How does a small antibody domain hold a surface that is greasy in one place, polar in the next and negatively charged at its edge? That is the problem posed by the Knr4/Smi1-like domain-containing protein from Bacillota, and the binder here is a nanobody. Every structure and every outcome below is computed by a model that scores predicted interfaces; nothing has been measured.

The target reads: MVIDMNNISWKRVKPLQNSIEEFEKEQGLTIPNVLKELIQLHNGGRPSPNIFSTLSGKEVEMKALLSYNKQDIENIYKVIGYFKEQFNGKLLPFATEPSGDYFCLNLNNLSIVYWEHETNEISEVAKYGDSAYASFGLRNDES
The first incumbent, numbered sequentially along the chain, reads: DVQLQASGGGSVQAGGSLRLSCVASQNISSFPGVGWYRQVPGSQRERVALIIAGIPYYAGSVEGRFTISRDNAKNSIYLQMNNLKPEDSAVYYCRALSGGDYWGQGTQVTVSS

Modelled complex:
Amino acid sequence: MVIDMNNISWKRVKPLQNSIEEFEKEQGLTIPNVLKELIQLHNGGRPSPNIFSTLSGKEVEMKALLSYNKQDIENIYKVIGYFKEQFNGKLLPFATEPSGDYFCLNLNNLSIVYWEHETNEISEVAKYGDSAYASFGLRNDES
Amino acid sequence: DVQLQASGGGSVQAGGSLRLSCVASQNISSFPGVGWYRQVPGSQRERVALIIAGIPYYAGSVEGRFTISRDNAKNSIYLQMNNLKPEDSAVYYCRALSGGDYWGQGTQVTVSS
Repeated sequence: MVIDMNNISWKRVKPLQNSIEEFEKEQGLTIPNVLKELIQLHNGGRPSPNIFSTLSGKEVEMKALLSYNKQDIENIYKVIGYFKEQFNGKLLPFATEPSGDYFCLNLNNLSIVYWEHETNEISEVAKYGDSAYASFGLRNDES
Repeated sequence: DVQLQASGGGSVQAGGSLRLSCVASQNISSFPGVGWYRQVPGSQRERVALIIAGIPYYAGSVEGRFTISRDNAKNSIYLQMNNLKPEDSAVYYCRALSGGDYWGQGTQVTVSS
């Protein structure tokens, strides 16, 4: 059994059929490198373990990474328009939560944030560089 | 301030289909959440299907049988209900979520065995 160095197994991965570059060109966005490798290796995947703690100690459940394949039901192309309009392009959604909340990347500082659909509130999950950051499989990268 | 008008309910035999419609009094295409709940007498309203930031989310009991959709040009939200079962009998309410929480008046669905 091979265990990820971040202790995440990604299940039901959906091999990319559309390039990340295609998404970037269509949306006028650049996907941060901290997220790009996760998409390339585990597009649409479901994490195990899937329960994470926010900075406030609240537990949240991740369902799946948003897929970059246009034909997949939970794809980034369906979601990105709302977040671009609502948050002036500052938040990039990257994963779903089972009840309909989203995990997002703050594009200014690379922190992981949580959007609650019922309240429209944003809370910080992990700062770039924290140990909790790597627990999502994102690169804790020094460039 | 947003009015929602639900329609399309009725009586149908088990295995049948119905399509619910909900028309909003103003544009709701930018609302983070729109969809359908249902309630039987003596119970709390339960979530059936929502579109949240463009992605549909379904209750486990209806997944594969119900399909939520929207038509932004008509300010409308739809619920296609296939392979209906008696336990689907309820009053169905559409909901639109923004800064406020808006509900339709409900439409009765009755499924006989």

On the target, a helix offers Lys78, Val79, Tyr82 and Phe83, while neighbouring strands and loops offer Gly100, Tyr102, Trp115, His117 and Glu118. The nanobody meets them mostly through CDR2. There Ile52 lies against Gly100, Trp115 and His117, and Ile55 against Glu74, Lys78 and Val79. From CDR3, Arg95 forms a salt bridge with Glu118.

Problem: Ile52 sits in CDR2. What follows from Ile52Leu, which keeps the size and greasiness but moves the branch in the side chain?

Solution: The modelled interface deteriorates greatly, and the incumbent stays. Ile52 touches target Gly100, Trp115 and His117, and its backbone hydrogen-bonds to Tyr102. For the mutant, the model finds no placement it trusts, so new contacts cannot be read. Perhaps the altered side-chain shape fits poorly here.

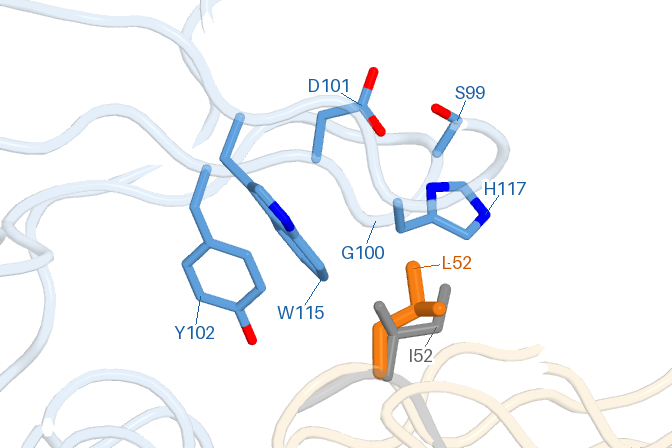
Ile52Leu laid onto the earlier design's pose, old side chain gray, new one orange, and target residues including Gly100, Tyr102, Trp115 and His117 blue. Each close-up shows one of several predicted models, with close polar atoms joined by dashes; the text counts only contacts that most of the models share.

Problem: Gly54, also in CDR2, has no side chain. What does Gly54Gln do?

Solution: Again the modelled interface deteriorates greatly, and the substitution is dropped. Glycine makes only a faint contact with target Lys78, and the mutant has no reliable pose. A likely reason is bulk: glutamine needs room that glycine does not.

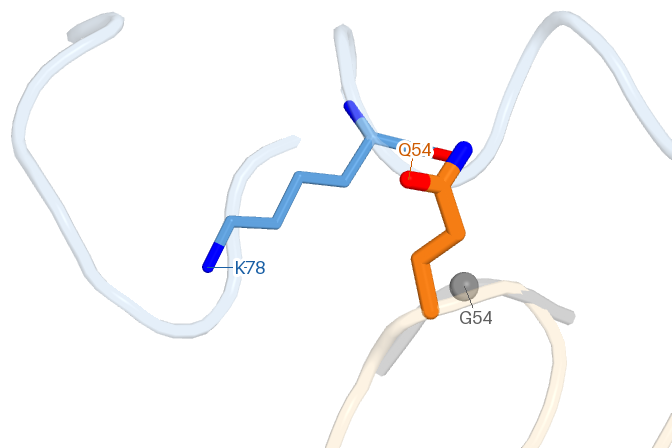
Close-up of Gly54Gln near target Lys78.

Problem: Next comes a double mutant, Ser30Asn + Leu97Tyr. One substitution is in CDR1, the other puts an aromatic ring in CDR3. Does the ring help?

Solution: This pair makes the modelled interface much worse, so the incumbent holds. Asn30 only grazes target Tyr82, as Ser30 did. Tyr97 keeps Leu97's contacts with His117 and Glu118 and even adds a hydrogen bond to His117. The contacts do not explain the loss, and the two substitutions cannot be judged separately.

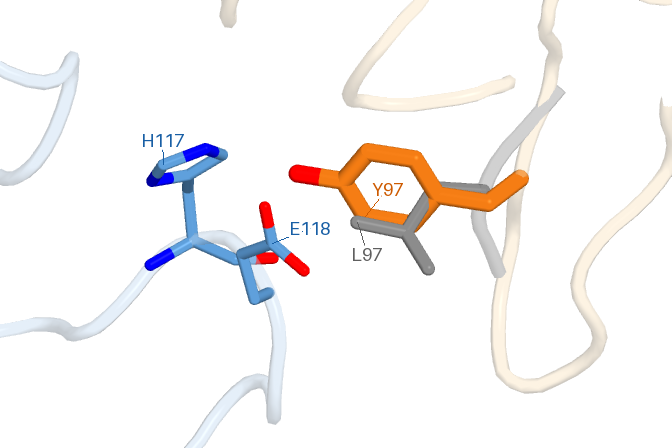
Close-up of Leu97Tyr beside target His117 and Glu118.

Problem: Consider Ile55His + Arg95Lys. The first swaps a greasy CDR2 side chain for a polar ring; the second keeps a positive charge in CDR3.

Solution: A large deterioration follows, and neither substitution is kept. Ile55 had rested on Glu74, Lys78 and Val79, while Arg95 paired with Glu118. With no dependable pose for the mutant, the fate of both contacts is unknown. Histidine's polarity may suit the Val79 region poorly, but the pair leaves the blame unassigned.

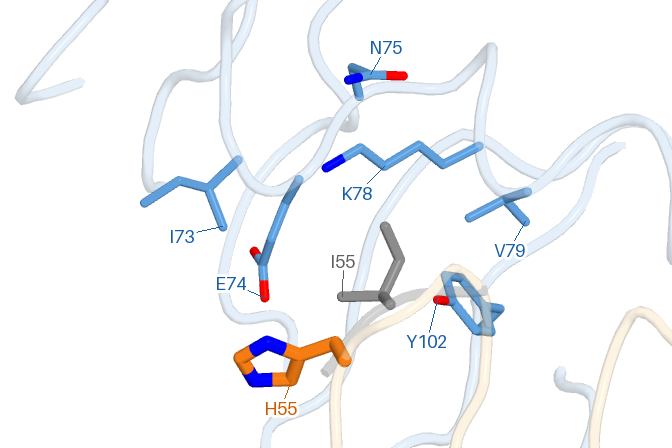
Close-up of Ile55His with target Glu74, Lys78 and Val79.

Problem: Return to position 52 with Ile52Thr, which trades a greasy side chain for a smaller one bearing a hydroxyl.

Solution: Here the modelled interface improves, and the mutant becomes the incumbent. Thr52 gives up the Trp115 contact but keeps Gly100 and His117, along with its own backbone's hydrogen bond to Tyr102. Its side chain adds a hydrogen bond to the backbone of Gly100, and Leu50 now reaches His117. The added polar contact plausibly outweighs the lost greasy one.

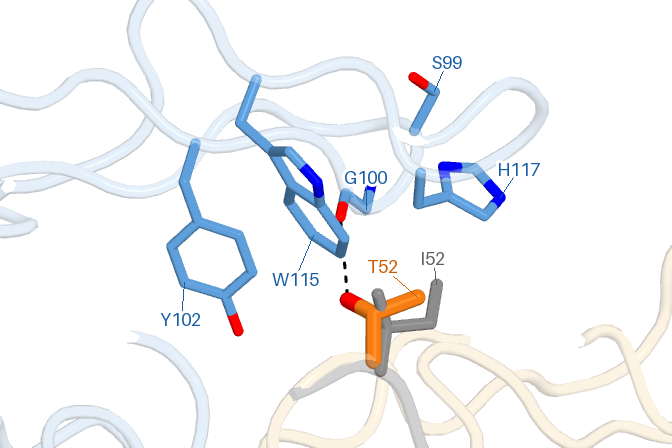
Close-up of Ile52Thr with target Gly100, Tyr102, Trp115 and His117.

Problem: With Thr52 in place, what does Pro56Arg do, putting a long, charged side chain in CDR2?

Solution: The modelled interface deteriorates, plainly though not drastically, and Pro56 remains. Proline touches target Ile73; arginine finds no lasting partner. A charged side chain is presumably a poor match for that greasy neighbour.

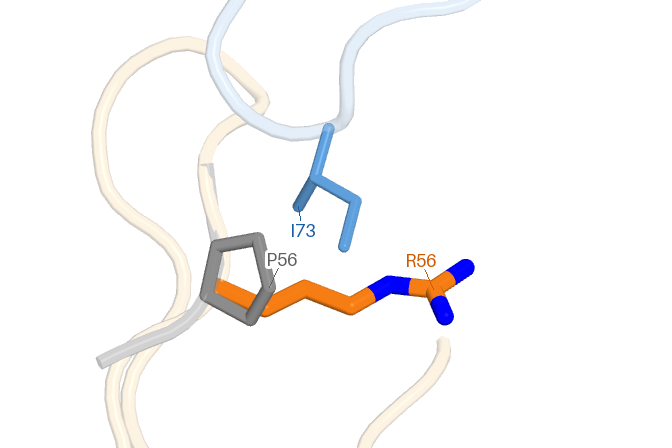
Close-up of Pro56Arg near target Ile73.

Problem: Could position 52 carry something larger that still has a hydroxyl, as in Thr52Tyr?

Solution: No gain appears: the modelled interface deteriorates greatly, and Thr52 stays. Threonine's contacts with Gly100, His117 and Tyr102 have no trustworthy counterpart in the mutant, which lacks a settled pose. Tyrosine's size is the probable obstacle.

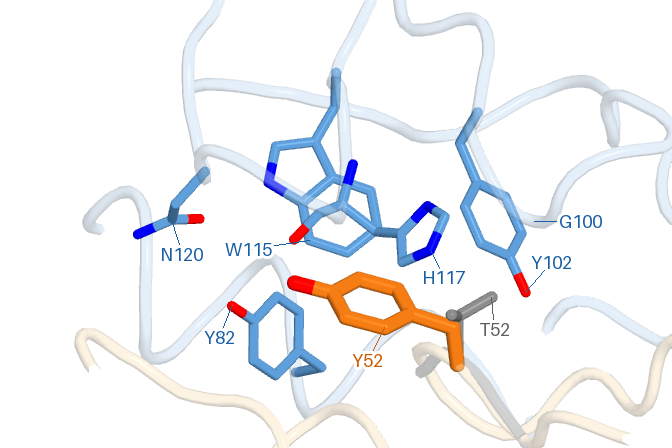
Thr52Tyr laid onto the earlier design's pose, with target Gly100, Tyr102, Trp115 and His117.

Problem: In CDR3, try Leu97Ile + Ser98Gln, a subtle reshaping beside a longer polar side chain.

Solution: The modelled interface improves, and both substitutions join the incumbent. Yet Ile97 keeps only Glu118 and loses His117, while residue 98 has no lasting target contact before or after. Ala53 gains Val79, but the binder's Asp101 now lies near Glu118, a like charge. These contacts do not account clearly for the gain, nor do they show which substitution matters.

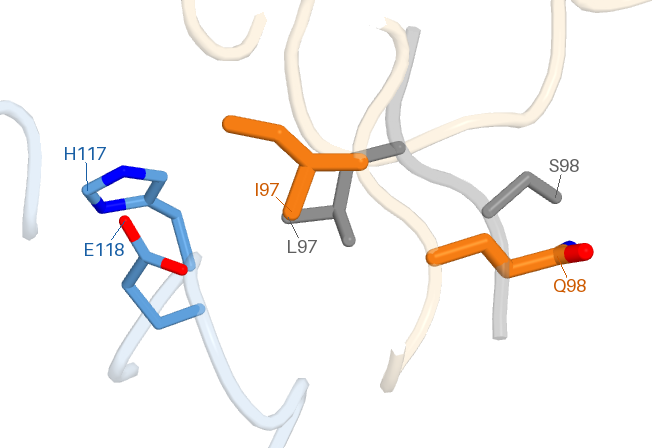
Close-up of Leu97Ile and Ser98Gln with target His117 and Glu118.

Problem: Leu50 stands at the start of the CDR2 region. Is Leu50Thr, smaller and more polar, tolerated?

Solution: Much is lost in the modelled interface, and Leu50 is retained. Thr50 no longer holds His117. Elsewhere, Arg47 loses its hydrogen bond to the backbone of Ser99, and Ala53 loses Val79. The shorter side chain probably cannot replace leucine's greasy contact.

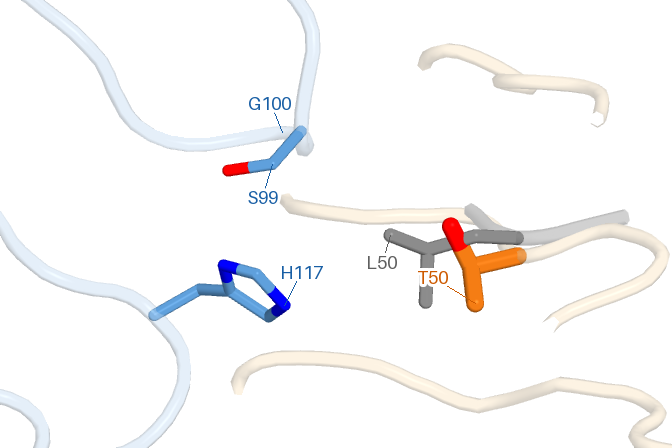
Close-up of Leu50Thr with target Ser99, Gly100 and His117.

Problem: Threonine served at position 52. Does Ile55Thr serve as well, three residues along?

Solution: It does not; the modelled interface deteriorates greatly and Ile55 stays. In this incumbent, Ile55 covers Glu74, Lys78, Val79 and Tyr102. Thr55 keeps Glu74 and hydrogen-bonds to Tyr102, but abandons Lys78 and Val79. Lost greasy contact is the likely cost, and one hydrogen bond does not repay it.

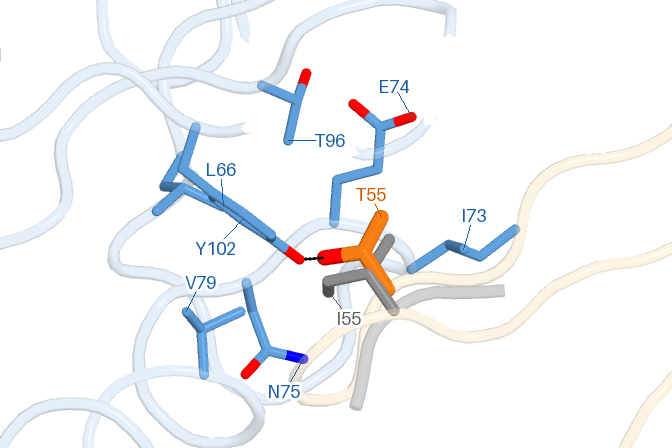
Close-up of Ile55Thr with target Glu74, Val79 and Tyr102.

Problem: How much does the hydroxyl at position 52 matter? Thr52Ala removes it.

Solution: The modelled interface becomes much worse, so the incumbent keeps Thr52. Ala52 still touches Gly100 and His117, and its backbone still bonds to Tyr102. What disappears is the side chain's hydrogen bond to the backbone of Gly100, which probably accounts for much of the loss, even though Ala53 gains Trp115.

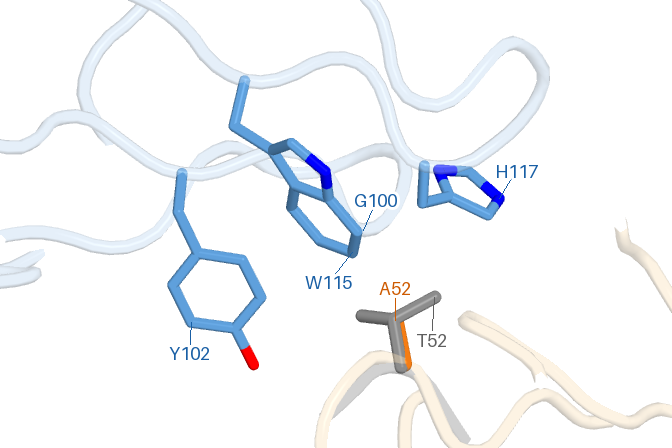
Close-up of Thr52Ala with target Gly100, Tyr102 and His117.

Problem: Now Leu50Asn + Tyr57Leu makes one CDR2 position polar and another greasy.

Solution: A steep deterioration results, and the incumbent is unchanged. Asn50 trades His117 for a hydrogen bond to the backbone of Ser99, while Arg47 loses its own bond there. Leu57 rests on Ser99, where Tyr57 had only grazed Lys63 and Pro98. Losing leucine's greasy contact at position 50 may hurt, but the pair hides each share.

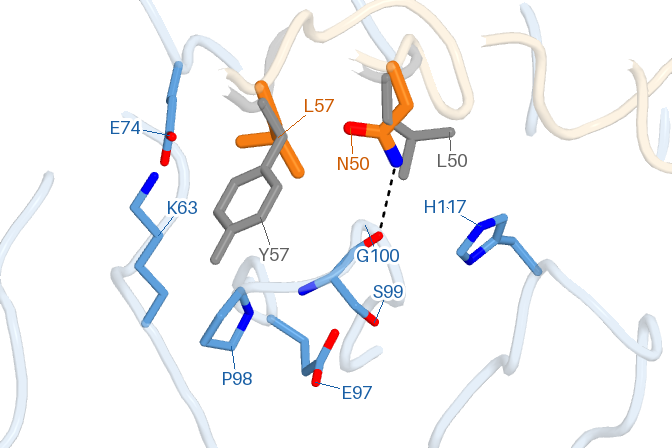
Close-up of Leu50Asn and Tyr57Leu with target Pro98, Ser99 and His117.

Problem: Ser30Glu + Tyr57Ile adds a negative charge in CDR1 and removes an aromatic ring from CDR2.

Solution: The modelled interface holds about level, so the incumbent is not replaced. Glu30 hydrogen-bonds to target Gln86 but sits near Glu85, a like charge; these effects may offset each other. Ile57 makes only faint contacts, as Tyr57 did.

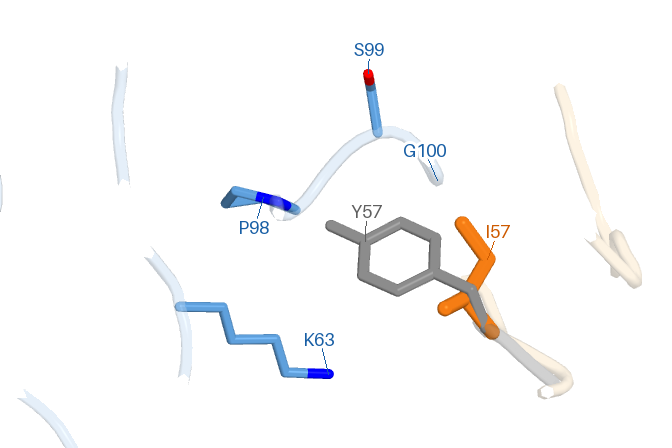
Close-up of Tyr57Ile with target Lys63, Pro98, Ser99 and Gly100.

Problem: At position 55, Ile55Leu keeps the greasiness and size and shifts only the branch. Is that enough to matter?

Solution: It is: the modelled interface improves, and Leu55 enters the incumbent. The same four target residues are covered, Glu74, Lys78, Val79 and Tyr102. Arg47 and Ala53 even give up contacts with Ser99 and Val79, so the listed contacts leave the gain unexplained.

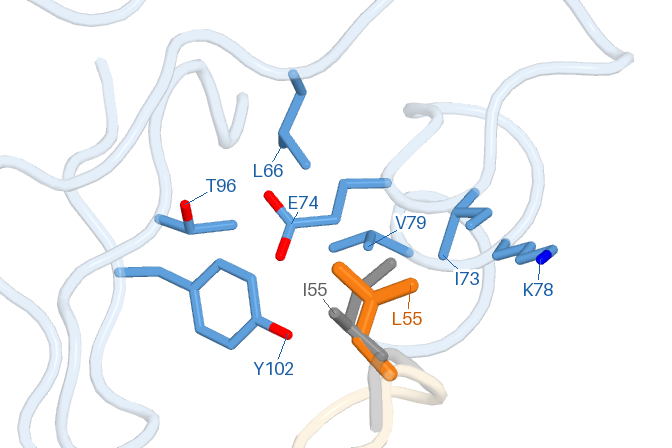
Close-up of Ile55Leu with target Glu74, Lys78, Val79 and Tyr102.

Problem: Finally, Pro32Val + Thr52Ile changes CDR1 and restores the original residue at position 52.

Solution: The modelled interface deteriorates greatly, and both substitutions are rejected. Ile52 lacks threonine's hydrogen bond to the backbone of Gly100. Val32 reaches Tyr82 and Trp115 but not His117 or Asn120, and Leu50 loses His117. The missing hydrogen bond fits the decline, though Pro32Val may contribute.

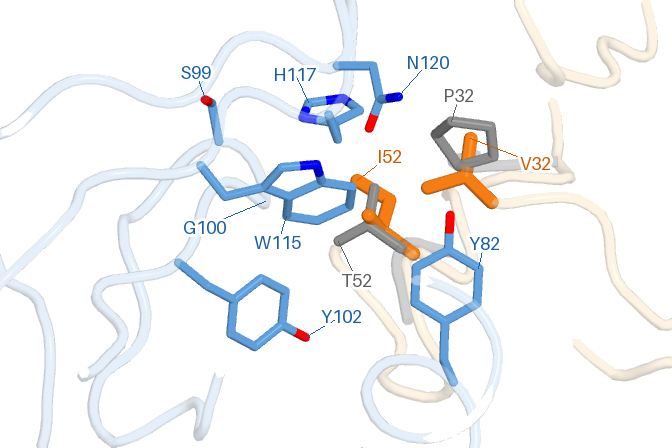
Close-up of Pro32Val and Thr52Ile with target Tyr82, Gly100, Trp115 and His117.

The last incumbent is the overall best, predicted to be far better than the start. It carries Ile52Thr, Ile55Leu, Leu97Ile and Ser98Gln: DVQLQASGGGSVQAGGSLRLSCVASQNISSFPGVGWYRQVPGSQRERVALITAGLPYYAGSVEGRFTISRDNAKNSIYLQMNNLKPEDSAVYYCRAIQGGDYWGQGTQVTVSS

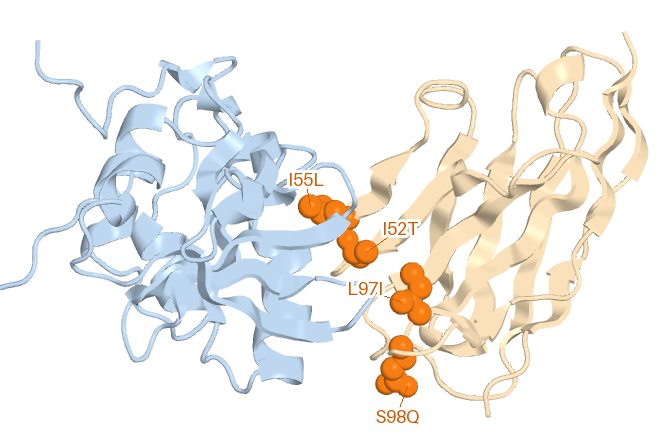
The whole final complex, target pale blue and binder pale orange, with the changed side chains as orange spheres.

What does this target want from a binder? The predictions favor a CDR2-centred interface. Position 52 wants a small side chain with a hydroxyl: threonine surpasses isoleucine, while alanine and tyrosine fail. Position 55 wants a greasy side chain, leucine above isoleucine, and threonine is too polar or too small. Position 50 favors leucine against His117. Keep Gly54 free of bulk and Pro56 free of charge.

Other lessons are looser. Arg95 opposite Glu118 makes chemical sense, but lysine was tried only alongside another substitution, as was valine at position 32. Isoleucine at position 97 arrived with Gln98, so its own value is unproven, and position 57 was never tested alone. Avoid giving up greasy contact for a single hydrogen bond at position 55, and be wary of negative charge near Glu85 or Glu118.